Engineer: The target is a universal stress protein from Haloferacales, possibly a single domain of it: MSYSILIPVDWSPKSRAAIDHVGAHFPDAAITLLYVINPQIEYSRSLSYPGYTTDAEFKSEADKAERVLEMAFERATDAGFTAIAETVKGLPSKEIVQFAENNDIDHIVMGSHGREGLSRFLLGSTAEEVLRRSPAPVTVVR

The starting design is an 83-residue minibinder: VLRVSARDRNGRRYRVEPDTIEVDDAYYVVVIVTPADDDGDDDEDDETLIFWPFSPDDRERSTDEVIADRAEEALEHLRLAVV

Folding the sequences together gives this model.
Amino acid sequence: MSYSILIPVDWSPKSRAAIDHVGAHFPDAAITLLYVINPQIEYSRSLSYPGYTTDAEFKSEADKAERVLEMAFERATDAGFTAIAETVKGLPSKEIVQFAENNDIDHIVMGSHGREGLSRFLLGSTAEEVLRRSPAPVTVVR
Amino acid sequence: VLRVSARDRNGRRYRVEPDTIEVDDAYYVVVIVTPADDDGDDDEDDETLIFWPFSPDDRERSTDEVIADRAEEALEHLRLAVV
Repeated sequence: MSYSILIPVDWSPKSRAAIDHVGAHFPDAAITLLYVINPQIEYSRSLSYPGYTTDAEFKSEADKAERVLEMAFERATDAGFTAIAETVKGLPSKEIVQFAENNDIDHIVMGSHGREGLSRFLLGSTAEEVLRRSPAPVTVVR
Repeated sequence: VLRVSARDRNGRRYRVEPDTIEVDDAYYVVVIVTPADDDGDDDEDDETLIFWPFSPDDRERSTDEVIADRAEEALEHLRLAVV
């Protein structure tokens, strides 16, 4: 039975660190790179300010997702493993957990978002929300 | 908190430090894995943290027992051997 790992990714350097970590420590795992498109910001702005269009914001976020996944796939190749890339839409923490449950993911490996520290508490971060609901252990690389 | 020194299969050294974190009414075991060398310097940019939520069985055990089990599990996941 192969060991499956989910790596949620964004444009930060810590996403690349998470990929490197998996390459160094899990050489035979089945790897999925996941980007979550969050439409909530776009919807909120559309309701409040009619000058904003969901098409423009959504297409830009979709283009960002494609570029992030291309970078992540290239990094995975450089780290010595192959991966599949997936995109989902919704709240990041909810979609990460749901993907892990639906695909029998054994381990979630994610980078620290931005420059936020994890020294004492994980309050208010996507990683904390994933931890609270995850069916699997969660590694945070910082 | 029990700290151990470990090595990977390439001979790289690590410090492995298990602990617990409570957020609201939920407990988690965290295992902090930090690269270490002969200089003894910590490099926070290379830290790895592995988190497990407490299971119902874990809540019925001593915290020290749960911490030790998860530290051992972290070593197995990362393929590290205690030195």

Where does it sit?

Analyst: The binder's fourth strand pairs with the target's last strand, through backbone hydrogen bonds to Val138, Val140 and Arg142. On either side, the binder meets the target helices carrying Leu131 and His25. All structures and outcomes here are model predictions, with no experimental check.

Engineer: The first step makes two binder edits, Leu49→Val and Arg79→Pro. Leu49, in the pairing strand, bonds to the backbone of target Val140 and rests against Arg142; Arg79, in a loop, touches target Pro27. Do they strengthen or weaken binding?

Analyst: They're predicted to weaken it greatly, so the starting design remains the parent, the best so far. The variant has no reliable placement on the target. Valine may reach too little, or proline may distort the backbone.

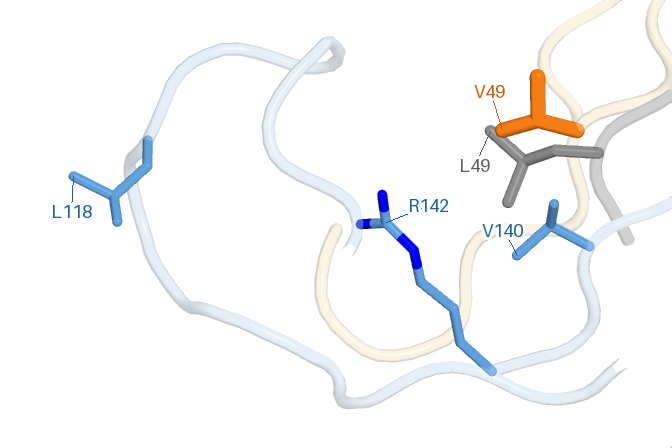
Leu49→Val near target Leu118, Val140 and Arg142, with the old side chain gray, the new one orange and target residues blue. Throughout, dashed lines are the polar contacts of just the one model drawn; only those that persist from model to model count as bonds in the text.

Engineer: Thr48→Val and Ile50→Thr are both in the pairing strand, where the old residues lie against target His21 and Thr139, respectively. Improvement or liability?

Analyst: A predicted improvement, and both carry forward. Val48 still meets His21, and Thr50 hydrogen-bonds to Thr139, though binder Phe51 loses touch with target Val140. Valine favors strands and threonine gives the target's hydroxyl a partner, so either could be helping.

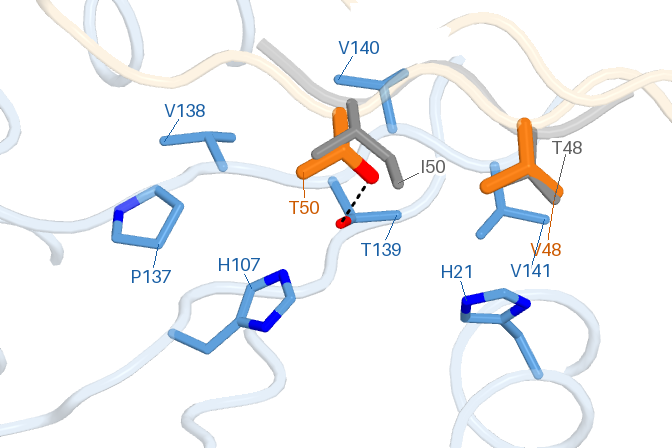
Thr48→Val and Ile50→Thr, with target His21, Thr139 and nearby strand residues.

Engineer: Tyr28, in the third strand, packs against target Leu131 and hydrogen-bonds to its backbone. Would Tyr28→His compromise the binder's hold?

Analyst: Unlikely; the hold is predicted to tighten, and this becomes the parent. Histidine keeps the bond without the packing. Binder Thr20 and Pro53 gain contacts with target Arg120 and Ala136, while binder Leu78 loses a bond to target His25. Perhaps the smaller ring lets the binder settle better.

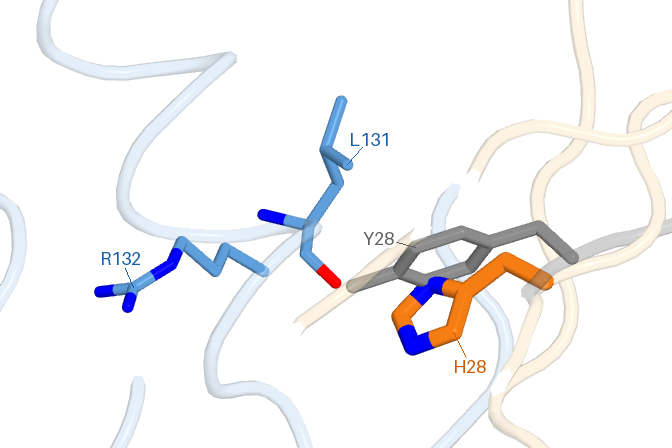
Tyr28→His beside target Leu131 and Arg132.

Engineer: Thr20, in the second strand, has that new contact, a backbone hydrogen bond to target Arg120. Does Thr20→Ala strengthen or weaken binding?

Analyst: Neither; predicted binding stays about the same, and the parent stands. Alanine makes no lasting contact, but gains elsewhere, including a salt bridge from binder Asp46 to target Lys14, may compensate.

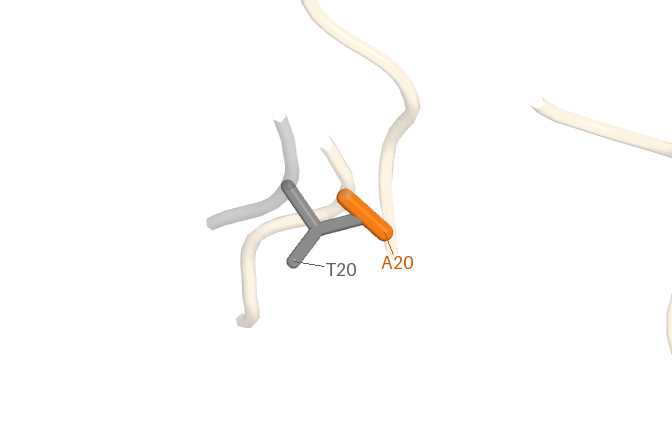
Thr20→Ala, with no target residue near enough to draw.

Engineer: Ile21, in the second strand, leans on target Phe121, and Trp52, in the pairing strand, on target Pro137. Do Ile21→Ala and Trp52→Glu help or hurt?

Analyst: They're a severe predicted liability and are dropped. No trustworthy bound structure emerges. Shrinking one nonpolar side chain and charging another plausibly strips away packing, though their shares can't be separated.

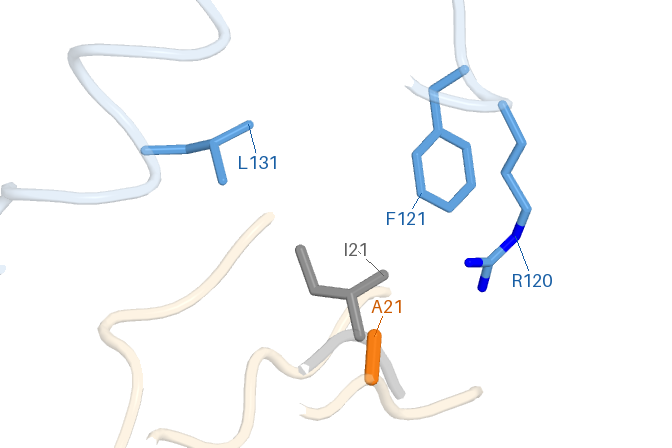
Ile21→Ala, with the variant overlaid on the parent's pose, near target Arg120, Phe121 and Leu131.

Engineer: His28 bonds to the backbone of target Leu131, and His77, in the second helix, rests on target Phe26. Would His28→Gln with His77→Gln loosen the hold?

Analyst: Unlikely; it's expected to tighten, and both edits join the parent. Gln28 preserves its bond. Gln77 stays against Phe26 and adds a backbone hydrogen bond with target His25. Flexible, polar glutamine may fit these spots more easily than a ring, but neither edit is isolated.

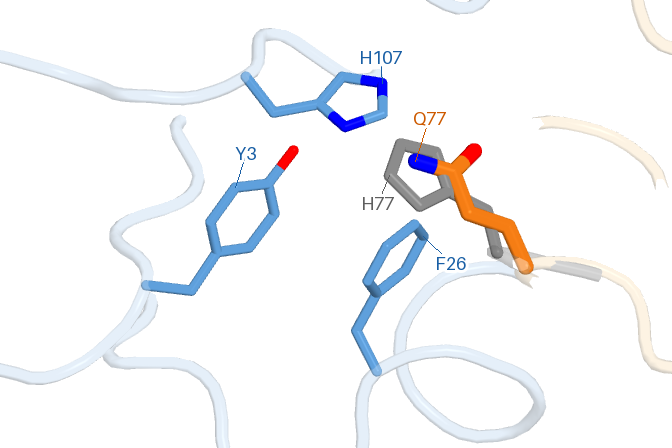
His77→Gln among target Tyr3, Phe26 and His107.

Engineer: Glu47, in the pairing strand, holds target Arg142 by backbone pairing, packing and a salt bridge. Thr50 bonds to target Thr139. Is binding stronger or weaker with Glu47→Tyr and Thr50→His?

Analyst: Predicted to be much weaker, so neither is kept. His50 still bonds to Thr139, but Tyr47 retains only the backbone pairing, and binder Leu49 also loses Arg142. The missing charge pair is a plausible cause, despite a new one between binder Asp24 and target Arg132.

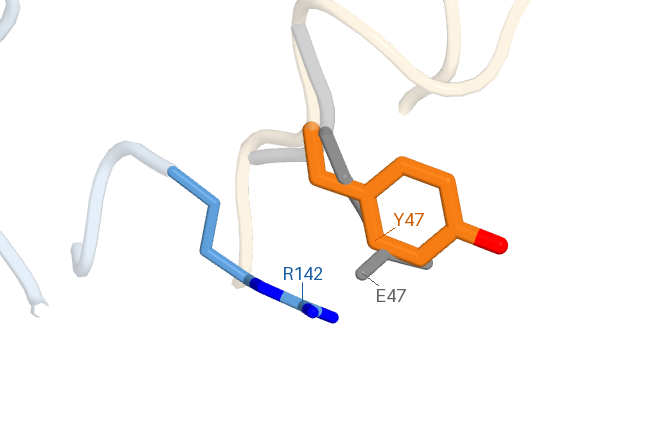
Glu47→Tyr opposite target Arg142.

Engineer: This step combines Glu47→Tyr with Trp52→Tyr, whose old residues engage target Arg142 and Pro137. Improvement or liability?

Analyst: A predicted liability; the parent stays. Tyr52 still covers Pro137, and Tyr47 now packs against Arg142 and adds a hydrogen bond to it. Both Tyr47 variants lack the salt bridge, which suggests that charge matters, though both also lose binder Gln77's bond to target His25.

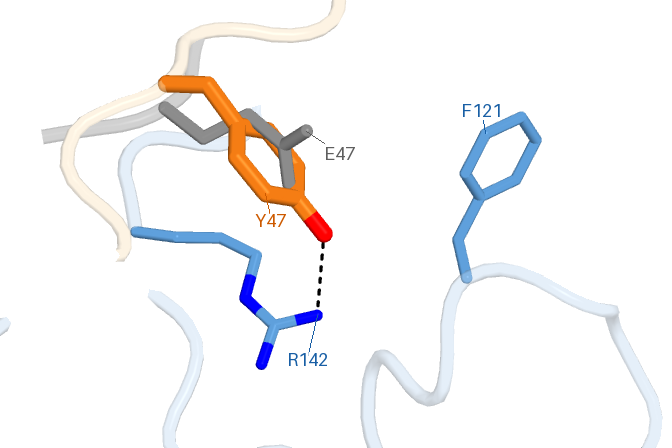
Glu47→Tyr with target Phe121 and Arg142.

Engineer: Phe51, in the pairing strand, sits against target Phe121, Leu123 and Leu131 and pairs with Val138. Gln77 contacts target His25 and Phe26. Would Phe51→Val plus Gln77→Arg compromise the hold?

Analyst: Yes, badly in the prediction, so they're discarded. Val51 keeps the pairing and Leu131 but misses Phe121 and Leu123. Arg77 trades the His25 bond for bonds to target Tyr3 and His107. Valine probably underfills the hydrophobic patch, though arginine may contribute.

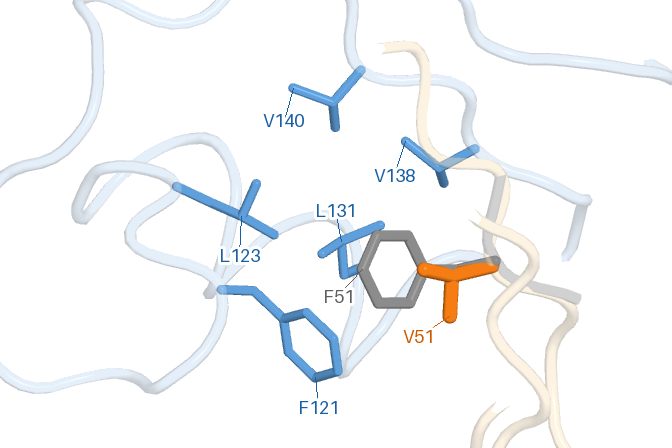
Phe51→Val facing target Phe121, Leu123 and Leu131.

Engineer: Leu49 now touches target Phe121, Leu123 and Arg142, and Leu78, in the second helix, touches target His25. Do Leu49→Ile and Leu78→Gln strengthen or weaken binding?

Analyst: Neither; the prediction hardly moves, and the parent is unchanged. Ile49 keeps only its backbone bond to target Val140, while Gln78 reaches target His21 as well as His25. The edits could offset each other, or both be harmless.

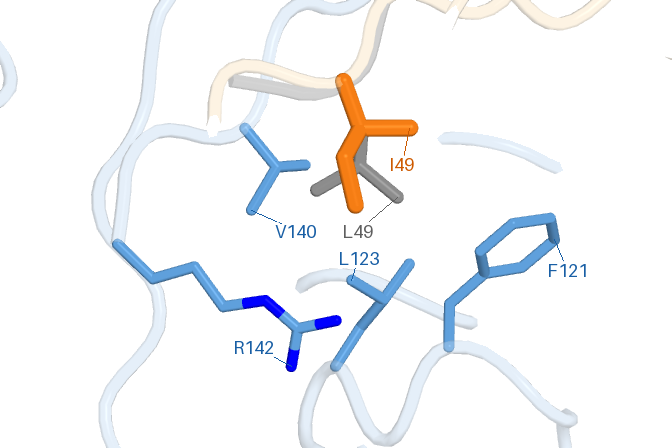
Leu49→Ile near target Phe121, Leu123, Val140 and Arg142.

Engineer: Val23, in the second strand, only grazes target Arg132, while Phe51 fills the hydrophobic patch. Do Val23→Leu and Phe51→Val help or hurt?

Analyst: They're predicted to hurt, and aren't adopted. Leu23 remains marginal, Val51 again misses target Phe121 and Leu123, and binder Glu47 and Leu49 stop packing against Arg142. Two setbacks sharing Val51 suggest the patch needs a larger side chain.

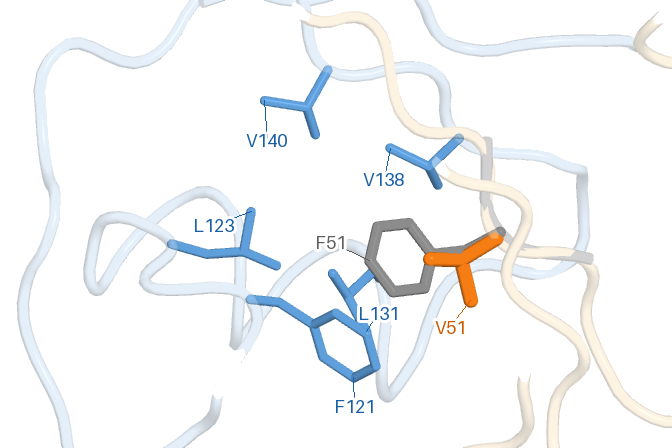
Phe51→Val with target Phe121, Leu123, Leu131, Val138 and Val140.

Engineer: Ile32, in the third strand, also touches target Phe121. Would Ile32→Met compromise the hold?

Analyst: Unlikely; the modelled hold is about the same, so the parent stays. Methionine has no consistent contact with the target. Other binder residues surround Phe121, which may make this contact dispensable.

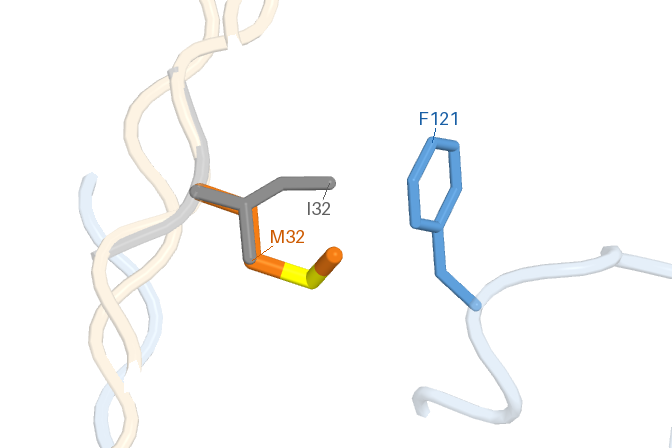
Ile32→Met near target Phe121.

Engineer: Ile21 and Leu49 both touch target Phe121, and Leu49 also meets Leu123 and Arg142. Is binding stronger or weaker with Ile21→Val and Leu49→Lys?

Analyst: Predicted to be weaker, so both are left behind. Both still touch Phe121, and Lys49 bonds to its backbone. But lysine loses Leu123 and puts a positive charge near Arg142, whose backbone pairing with binder Glu47 disappears. Repulsion is a reasonable suspect.

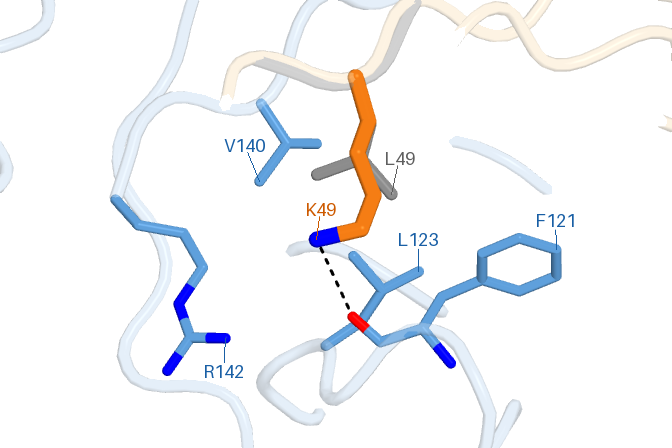
Leu49→Lys among target Phe121, Leu123, Val140 and Arg142.

Engineer: Asp45, in a loop, makes a backbone hydrogen bond with target Lys14, and Leu78 lies against target His25. Are Asp45→Arg and Leu78→Ala an improvement or a liability?

Analyst: Neither; they're predicted to be neutral and aren't retained. Arg45 has no stable partner and Ala78 only brushes His25, while binder Gln28 and Asp46 gain packing with target Leu131 and Val141. The lost contacts seem minor or replaceable.

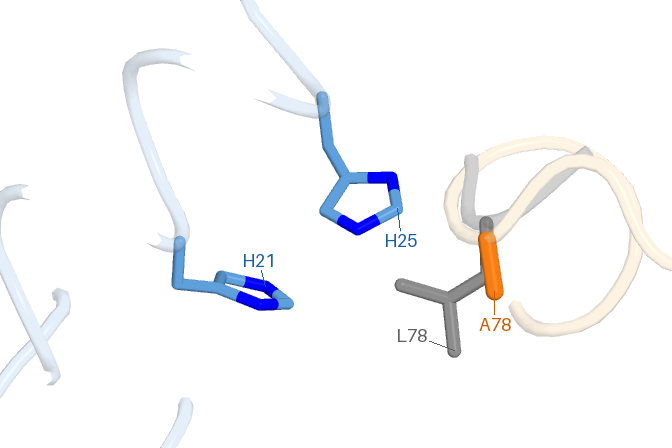
Leu78→Ala beside target His21 and His25.

Engineer: Would Leu78→Gln alone, replacing the leucine against target His25, loosen the hold?

Analyst: Unlikely; the expected hold is much the same, and the parent stands. Glutamine again touches target His21 and His25, with no evident benefit. This position appears tolerant, and Ile49 probably wasn't concealing a gain in the earlier pair.

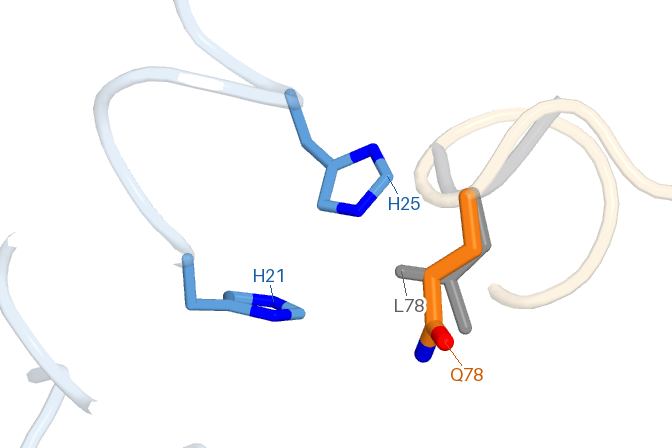
Leu78→Gln with target His21 and His25.

Engineer: Leu49 packs against target Phe121, Leu123 and Arg142, and Gln77 meets target His25 and Phe26. Do Leu49→Ile and Gln77→Arg strengthen or weaken binding?

Analyst: They're predicted to weaken it, so neither is carried on. Ile49 keeps Phe121 and the backbone pairing, and Arg77 keeps both of glutamine's contacts. Isoleucine's earlier tolerance casts suspicion on arginine, though its contacts don't explain the drop.

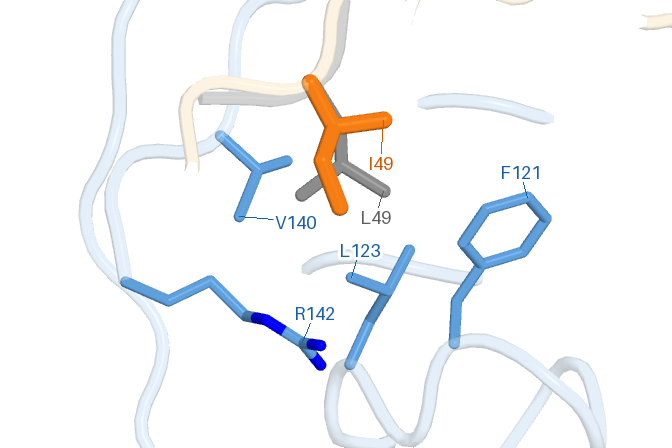
Leu49→Ile against target Phe121, with Leu123, Val140 and Arg142 nearby.

Engineer: And Leu49→Ile alone, replacing the leucine that touches those three target residues: help or harm?

Analyst: Neither; it's neutral in the prediction, and the parent stays. Only the backbone bond to target Val140 remains, so leucine's packing appears expendable here. That points to Arg77, alone or in combination, for the previous decline.

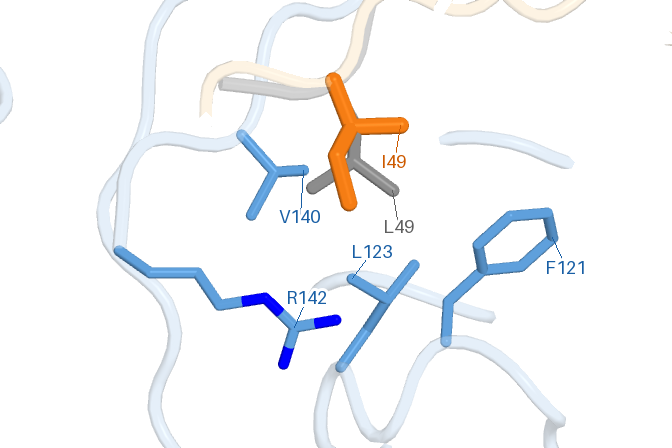
Leu49→Ile alone, with target Phe121, Leu123, Val140 and Arg142.

Engineer: Which design is best overall?

Analyst: The parent from the sixth step, predicted to bind far better than the start, with a confidently modelled interface. Its net edits are Tyr28→Gln, Thr48→Val, Ile50→Thr and His77→Gln: VLRVSARDRNGRRYRVEPDTIEVDDAYQVVVIVTPADDDGDDDEDDEVLTFWPFSPDDRERSTDEVIADRAEEALEQLRLAVV

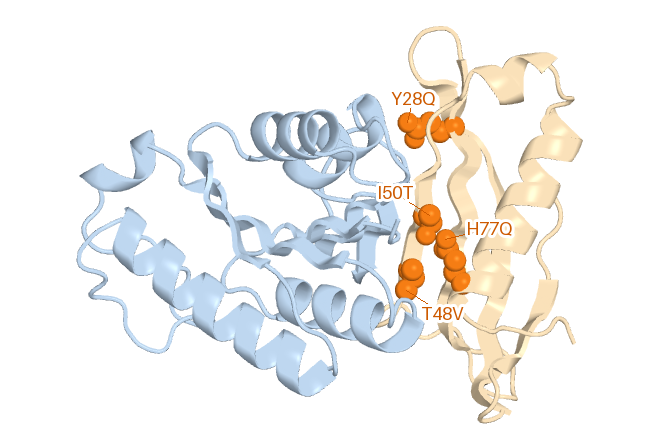
The whole final complex, with the target pale blue, the binder pale orange and side chains differing from the start as orange spheres.

Engineer: So what does this target want from a binder?

Analyst: The predictions favor a strand paired along target Val138 to Arg142, with side chains matched to their surroundings. That means an acid at binder position 47 for Arg142, leucine or isoleucine at 49, and a large hydrophobic residue at 51 for target Phe121, Leu123 and Leu131. Binder Val48 and Thr50, which help as a pair, face target His21 and Thr139. Nonpolar bulk at binder 21 and 52 covers target Phe121 and Pro137.

On the flanks, they favor a hydrogen-bonding side chain smaller than tyrosine at binder 28, for the backbone of target Leu131, and glutamine at 77 beside target His25 and Phe26. Binder positions 20, 32, 45 and 78 tolerate the changes tried, without predicted gain.

They argue against losing the acid at 47, shrinking 51, or placing a positive charge at 49 or 77. Leu49→Val with Arg79→Pro, and Ile21→Ala with Trp52→Glu, are also best avoided. All these warnings come from paired edits, so blame on any single residue remains an inference.